Engineer: What is the target, and what are we starting from?

Analyst: The target is YbeY, an endoribonuclease from Candidatus Uhrbacteria; the chain shown may be one domain of it. The binder is a nanobody, a single antibody domain with three variable loops, CDR1 to CDR3. Both chains are numbered sequentially from their first residue.
Target: MIVFEVNFGTLKGGQRVPRRRIAAVFGATSRILKLSGRRSVSVAFVNTPAMRQLNEAYHGERGVTDVLAFPSDALSGRDGYLGEIVLHYSRAKQQAQARGVSVRRELDLLLVHGLLHLLGYDHDTDTKRARMFRLQDRILNL
Starting nanobody: DVQLQESGGGLVQAGGSLRLSCAASGSTLRIAYGGWWRQAPGKEREFVARIILDILTRLADSVKGRFTISIDSAENTLALQMNRLKPEDTAVYYCFANFGREYWGQGTQVTVSS

The predicted pose of the binder on its target:
Amino acid sequence: MIVFEVNFGTLKGGQRVPRRRIAAVFGATSRILKLSGRRSVSVAFVNTPAMRQLNEAYHGERGVTDVLAFPSDALSGRDGYLGEIVLHYSRAKQQAQARGVSVRRELDLLLVHGLLHLLGYDHDTDTKRARMFRLQDRILNL
Amino acid sequence: DVQLQESGGGLVQAGGSLRLSCAASGSTLRIAYGGWWRQAPGKEREFVARIILDILTRLADSVKGRFTISIDSAENTLALQMNRLKPEDTAVYYCFANFGREYWGQGTQVTVSS
């Protein structure tokens, strides 16, 4: 079971992913990965200045990205807190348009992607990237 | 070269308060992500608090309602306000912050007498 808190920042009505959709995406991830116990995640949507600052501080890169994941390394298994997922709505919208999918579908993908990073998955090789993408597709019923 | 320096530790009576500060130097980047850990004698290191841009904060259950974490961007410092201290809070407190990679302070002793 993955419980969560979400901070939508300055997002308004239709931009906000329904909480039950976030719960469904995290629930599907938990079922497919067969996660045991109670886990928790913090989710936030940030504006461009905040994402730029976080991306530079965490990755050493200028500009913005679509999602950042901040793992809680020192808490593995003790209190079940996985860490934080931070998303940038405007970048997600731009990517959804480029991919020909809805913004909500793109945000689902980014939420799964961020959660998998918090769970220790990565994509620093072609093999790992392919595995991670197949897992994301399975979780999202693609 | 990034260095983190804690200050504000010391001896305090139970029920009292302390404010820890963690100053970053050697970087042009402001603290955007950081936190505090503690280690009591004979125990494993324990998570205390973490913060992202005052947007997301998380506190360990043992300190919720008593401790507050914050970032002062102007001073480029990370702070931990500790209220209603208990003897169980006695530990060496370590700050961490991320500037492209993770940096840690050397720790500051907090001792809470009964």

Engineer: What does the site look like, and how far can we trust the answers?

Analyst: The site combines a helical stretch, A50 to H59, with strand residues N7, S42 to V46, F70, P71, E84 and V86, and nearby loops that include S72, D79 and Y81. It is largely greasy, with acidic E56, D79 and E84 around it. The structures and the binding outcomes alike are computed from models of the complex, not measured, so whether any design really binds is unknown.

Engineer: Trial 1 makes two mutations in CDR2: L to V at position 53 and I to D at position 55. Do they help or harm predicted binding?

Analyst: In the parent sequence, L53 rests against the target's A50, Q53 and L54. I55 touches V46, and its backbone hydrogen-bonds to N7. The pair harms, with a large predicted loss, so the parent sequence stays. V53 loses Q53, and D55 keeps no steady contact. A likely reason is that a charged D suits greasy V46 poorly, though the two mutations aren't separated.

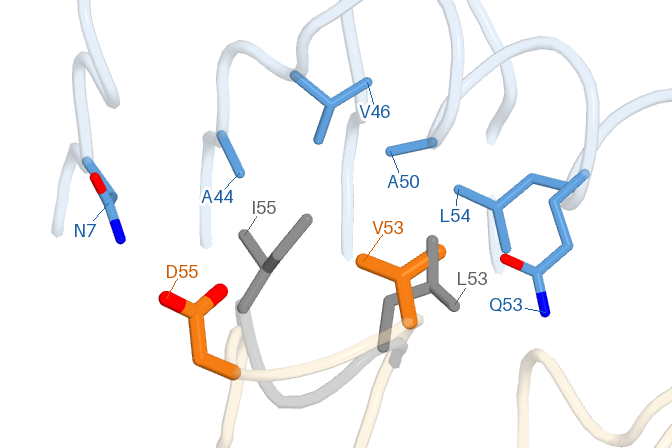
L to V at position 53 and I to D at position 55, near the target's N7, A44, V46, A50, Q53 and L54; old side chains are gray, new ones orange and target residues blue. Each close-up shows one of several predicted models, with close polar atoms joined by dashes; some don't hold up in repeat predictions, and the text doesn't count them.

Engineer: Trial 2 pairs Y to F at position 33 in CDR1 with N to Q at position 98 in CDR3. What's the predicted effect?

Analyst: Y33 lies against the target's Y58 and F70, and N98 also touches Y58. Positive: predicted binding is plainly better, and both mutations are carried forward. F33 and Q98 touch the same target residues as before. F may simply suit these aromatic neighbors better without Y's polar hydroxyl, but the contacts can't divide the credit.

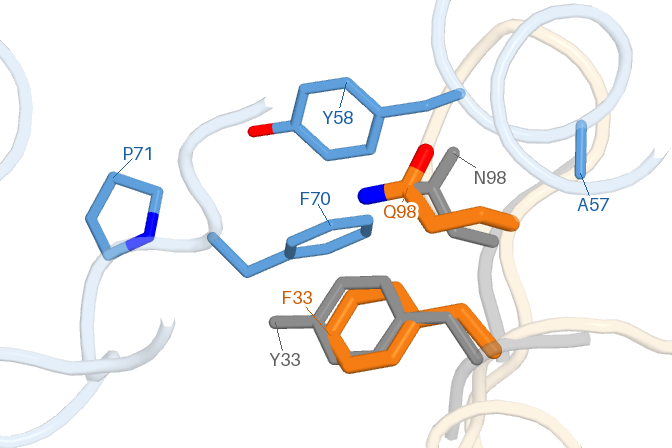
Y to F at position 33 and N to Q at position 98, with the target's A57, Y58, F70 and P71.

Engineer: Trial 3 is a single mutation, R to H at position 58 in CDR2. How does the variant compare with the parent sequence in predicted binding?

Analyst: R58 sits against the target's Y81. The variant is predicted to bind more tightly, by a plain margin, and H58 joins the parent sequence. H58 still touches Y81, while the binder's L53 loses its contact with Q53. The contacts don't explain the gain.

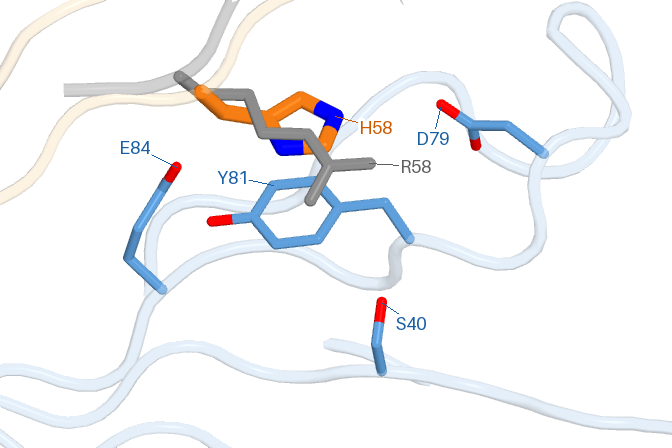
R to H at position 58, with the target's S40, D79, Y81 and E84.

Engineer: Trial 4 combines L to Y at position 56 in CDR2 with F to P at position 99 in CDR3. My colleague expects poorer binding than the parent sequence. Is that what the models predict?

Analyst: L56 nestles against the target's S42, A44 and E84; F99 only grazes A57. Yes, your colleague's view matches the prediction, and the loss is large. The parent sequence stays. Y56 gains a hydrogen bond to S42 but loses A44, and P99 reaches Y58 and F70. The whole binder shifts, and L29, Q98 and G100 lose their contacts with E56, Y58 and A57. Y is bulkier and more polar than L, which may contribute, but the pair can't be untangled.

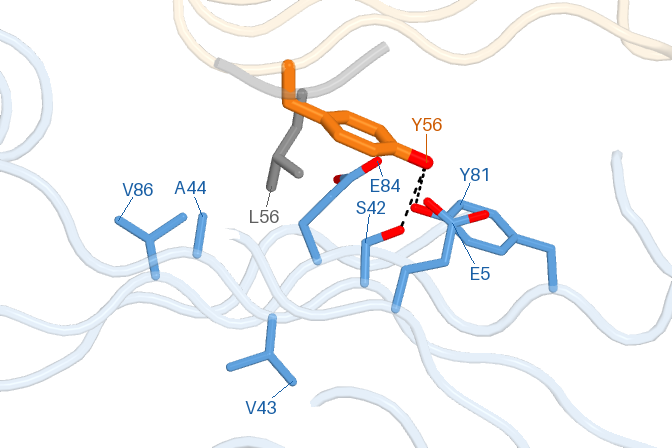
L to Y at position 56, with the target's E5, S42, V43, A44, Y81, E84 and V86.

Engineer: Trial 5 changes two CDR2 residues, R to N at position 50 and H to W at position 58. Is predicted binding preserved?

Analyst: R50 is busy: its side chain hydrogen-bonds to the backbone of the target's F70 and P71, forms a salt bridge with E84 and touches S72. H58 touches Y81. No, predicted binding is greatly reduced, and the parent sequence stays. The model doesn't settle on a reliable placement, so new contacts can't be read. N carries no charge to pair with E84, a probable part of the loss.

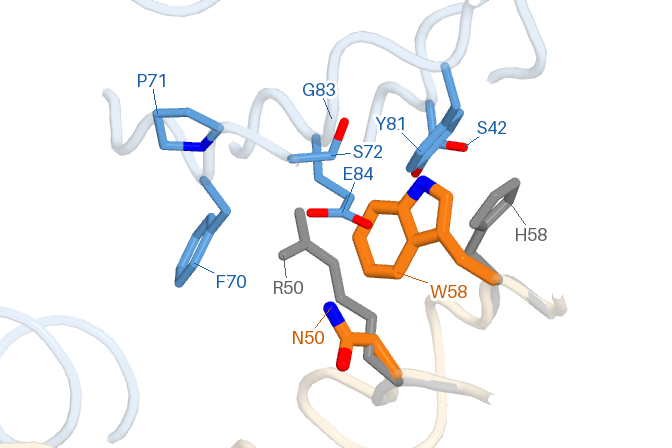
R to N at position 50 and H to W at position 58, laid onto the earlier design's pose, with the target's S42, F70, P71, S72, Y81, G83 and E84.

Engineer: Trial 6 is F to S at position 33 with R to I at position 50. Does the pair help or harm predicted binding?

Analyst: F33 covers the target's Y58 and F70, and R50 holds the F70, P71, S72 and E84 contacts just described. It harms, with a large predicted loss, and the parent sequence is kept. S33 only grazes F70, and I50 only grazes E84. Small, polar S offers little to aromatic neighbors, and I can't replace R's charge; either could contribute.

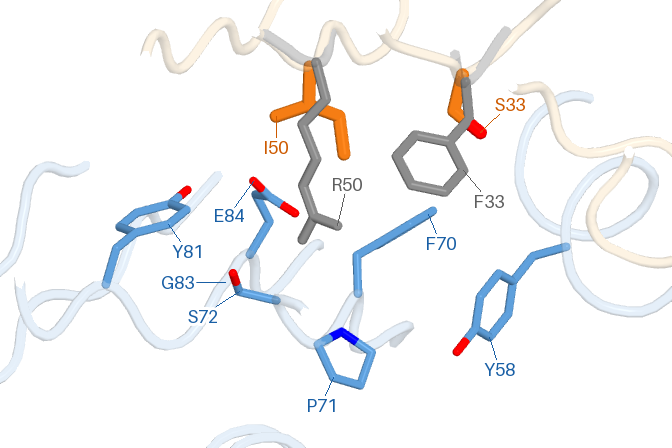
F to S at position 33 and R to I at position 50, with the target's Y58, F70, P71, S72, Y81, G83 and E84.

Engineer: Trial 7 changes only position 50, R to P. What's the predicted effect?

Analyst: The same R50 contacts are at stake: F70, P71, S72 and E84. Negative, and by a large predicted margin; R50 remains. P50 has only slight contact with Y81 and E84. With no other mutation present, the loss belongs to this one, probably because P has neither charge nor a polar side chain.

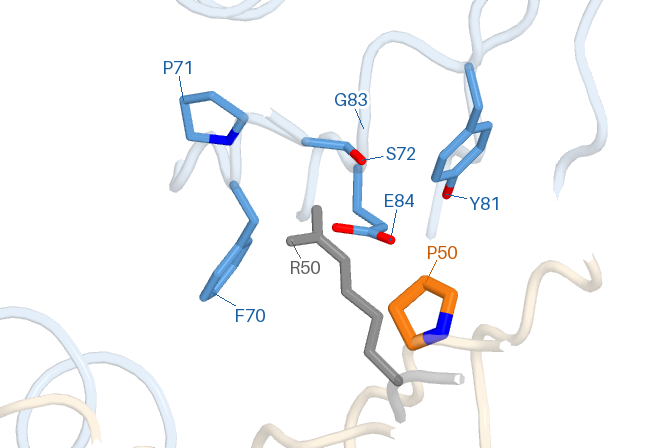
R to P at position 50, with the target's F70, P71, S72, Y81, G83 and E84.

Engineer: Trial 8 joins T to S at position 28 in CDR1 with Q to W at position 98 in CDR3. How does its predicted binding compare with the parent sequence?

Analyst: T28 has no steady target contact, while Q98 touches the target's Y58. The variant is predicted to bind more tightly, a plain gain, and both mutations are carried forward. S28 still touches nothing steadily; W98 stays on Y58, where its large aromatic surface may suit the aromatic partner. The binder's D61 now sits near D79, a like-charge pairing that could be a small liability.

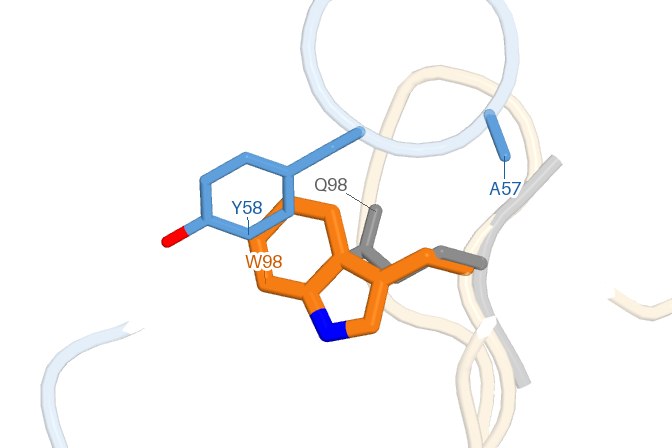
Q to W at position 98, with the target's A57 and Y58.

Engineer: Trial 9 is A to P at position 32 in CDR1 and I to V at position 52 in CDR2. My colleague thinks this binds more poorly than the parent sequence. Do the predictions agree?

Analyst: A32 touches the target's Q53, and I52 fits against L54, F70 and E84. They agree, and the predicted loss is large, so the parent sequence stays. P32 moves to A57, V52 loses F70, and L29 loses E56. Framework residues gain contacts, including a salt bridge from E44 to the target's R78, without rescuing the prediction. V's smaller greasy surface may matter, but P32 is a confounder.

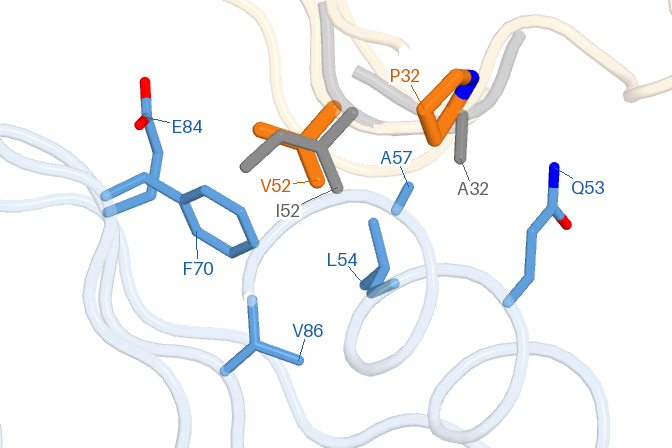
A to P at position 32 and I to V at position 52, with the target's Q53, L54, A57, F70, E84 and V86.

Engineer: Trial 10 is L to I at position 29 in CDR1 and L to F at position 53 in CDR2. Is predicted binding preserved?

Analyst: L29 touches the target's E56, and L53 covers A50, Q53 and L54. No, it's plainly reduced, and the parent sequence stays. I29 has no steady contact. F53 keeps all three of L53's, but I55 loses V46. F's larger size may disturb its surroundings, though the lost L29 contact could matter as well.

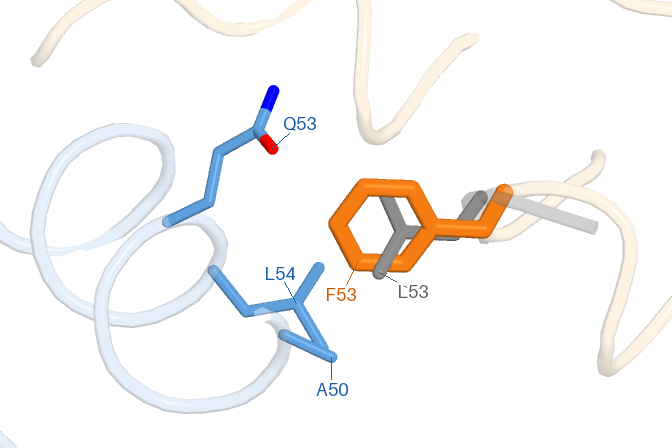
L to F at position 53, with the target's A50, Q53 and L54.

Engineer: Trial 11 is A to N at position 32 with R to H at position 50. Does this help or harm predicted binding?

Analyst: A32 rests on the target's Q53; R50 grips F70, P71, S72 and E84. It harms, by a large predicted margin, and the parent sequence stays. N32 only brushes Q53, L54 and A57. H50 hydrogen-bonds to E84 but loses F70, P71 and S72, and L29 loses E56. The shorter H seems unable to cover all of R's roles, though N32 may add to the loss.

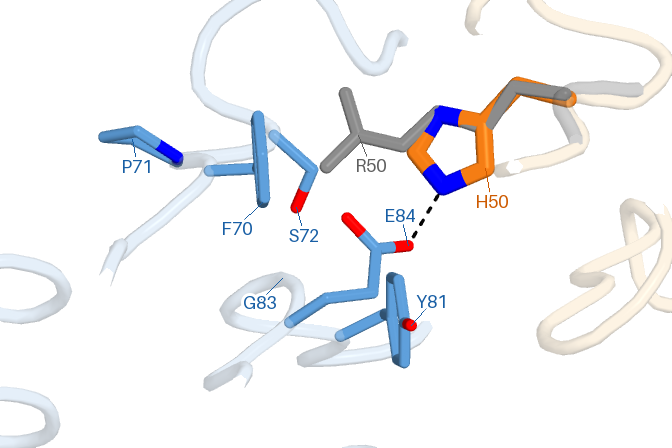
R to H at position 50, with the target's F70, P71, S72, Y81, G83 and E84.

Engineer: Trial 12 is R to A at position 30 in CDR1 and I to W at position 55 in CDR2. What's the predicted effect?

Analyst: R30 barely reaches the target's Q53. I55 touches V46, with its backbone hydrogen-bonded to N7. Neutral: predicted binding is about the same, and the parent sequence is kept. A30 is equally marginal. W55 touches N7 and A44 instead, while R50 loses S72 and L56 loses S42 and A44. W's broad greasy surface may offset what is lost.

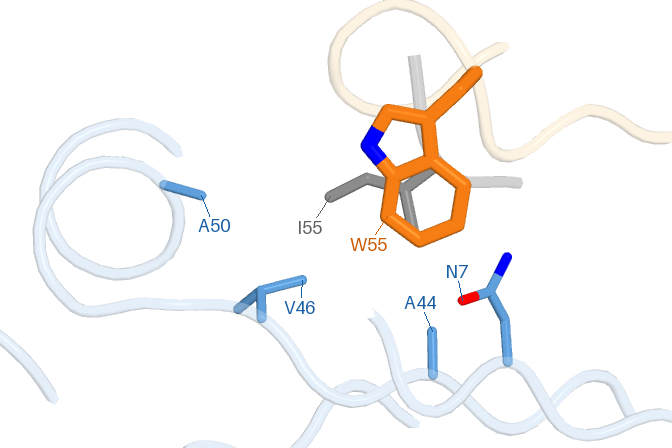
I to W at position 55, with the target's N7, A44, V46 and A50.

Engineer: Trial 13 is R to H at position 50 with I to K at position 55. How does the variant's predicted binding compare with the parent sequence?

Analyst: R50 makes its F70, P71, S72 and E84 contacts, and I55 has V46 and the backbone bond to N7. The variant is predicted to bind far more weakly, so the parent sequence stays. H50 again keeps only E84, K55 has no steady contact, and L56 loses S42. A charged K probably suits greasy V46 poorly, but H50 shares the suspicion.

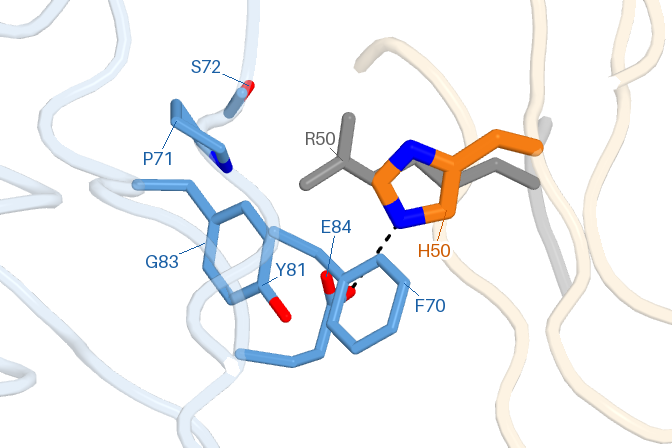
R to H at position 50, with the target's F70, P71, S72, Y81, G83 and E84.

Engineer: Trial 14 is H to L at position 58 and W to I at position 98. My colleague again expects poorer binding than the parent sequence. Is that the prediction?

Analyst: H58 touches the target's Y81, and W98 touches Y58. Yes, with a large predicted loss; the parent sequence stays. L58 and I98 still touch those same residues, so the contact pattern alone doesn't explain it. Both replacements give up an aromatic ring beside a tyrosine, a plausible shared cause.

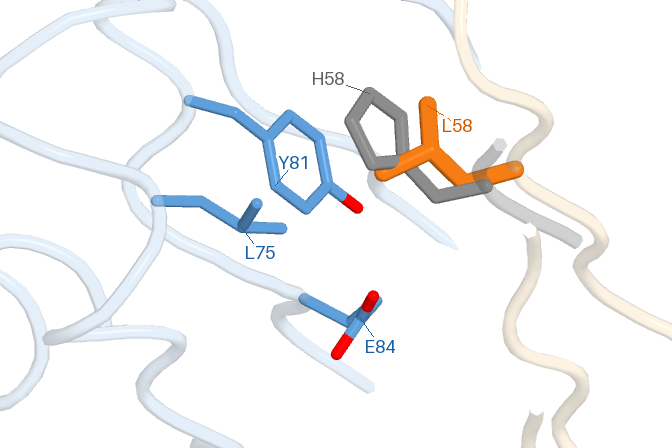
H to L at position 58, with the target's L75, Y81 and E84.

Engineer: Trial 15 is L to F at position 29 and R to Y at position 50. Is predicted binding preserved?

Analyst: L29 touches the target's E56, and R50 holds F70, P71, S72 and E84. No, it's greatly reduced, and the parent sequence stays. The modeled placement is too uncertain to read new contacts. Y lacks the positive charge that pairs with E84, which probably hurts, but F29 isn't tested separately.

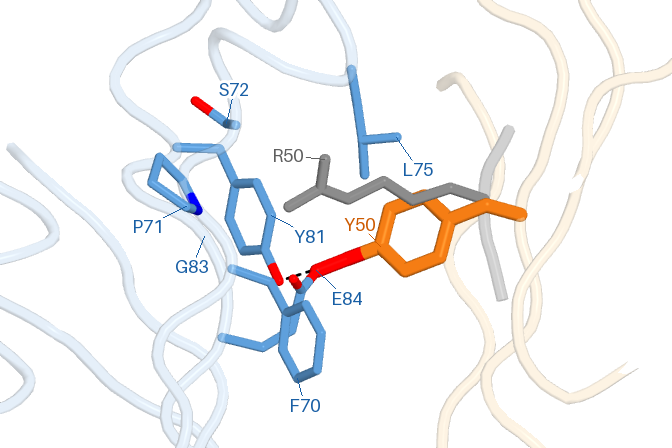
R to Y at position 50, with the target's F70, P71, S72, L75, Y81, G83 and E84.

Engineer: Trial 16 is R to N at position 101 in CDR3, alone. Does it help or harm predicted binding?

Analyst: R101 just grazes the target's A57. Neither, really: predicted binding is about the same, and the parent sequence is kept. N101 grazes A57 too, and D61 is no longer close to D79. So marginal a contact probably leaves this position little influence.

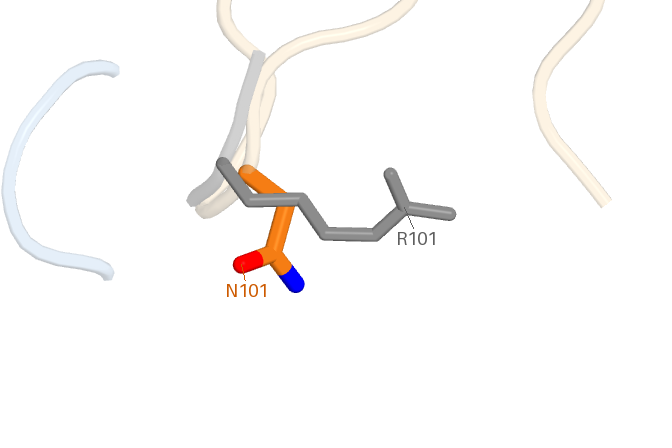
R to N at position 101, where no target residue is close enough to be drawn.

Engineer: Which design is the overall best?

Analyst: The one from trial 8, carrying S28, F33, H58 and W98. It is predicted to bind far better than the starting nanobody.
Final nanobody: DVQLQESGGGLVQAGGSLRLSCAASGSSLRIAFGGWWRQAPGKEREFVARIILDILTHLADSVKGRFTISIDSAENTLALQMNRLKPEDTAVYYCFAWFGREYWGQGTQVTVSS

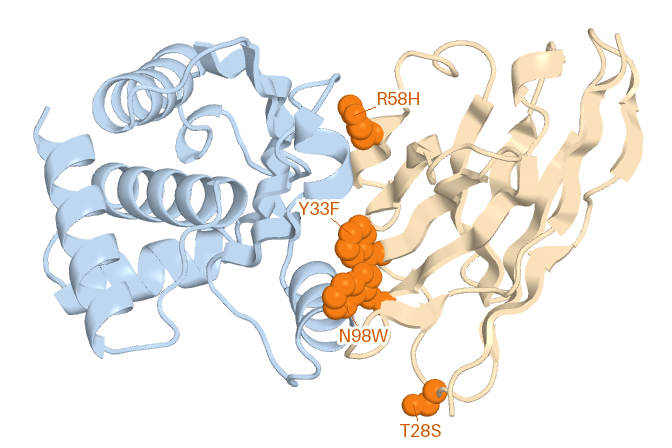
The whole final complex, with the target pale blue, the binder pale orange and the side chains that differ from the start shown as orange spheres.

Engineer: So what does this target want from a binder?

Analyst: The predictions most clearly favor R at position 50, facing E84 and the backbone of F70 and P71. Every replacement there comes with a large loss, and P does so alone; H keeps E84 but not the rest.

Near Y58 and F70, they favor aromatic side chains: F at position 33 and W at position 98. Those gains come in pairs, so each share is uncertain. At position 58, beside Y81, H beats R on its own; W and L fare badly, but only alongside other mutations.

The greasy CDR2 residues I52, L53 and L56 are best left alone, since every tested change there accompanies a loss, though never in isolation. Position 55 accepts a large greasy W at no overall cost when paired with A30, whereas D and K appear only in losing pairs. In CDR1, L29 and A32 also look worth keeping, with the same doubt.

Avoid giving up the charge at position 50, placing charge at position 55 or putting small polar S at position 33. Positions 30 and 101 barely touch the target and look freer to vary. Finally, a kept contact isn't proof of a kept fit: L58 and I98 touch the same residues as their predecessors, yet the pair is predicted to be far worse.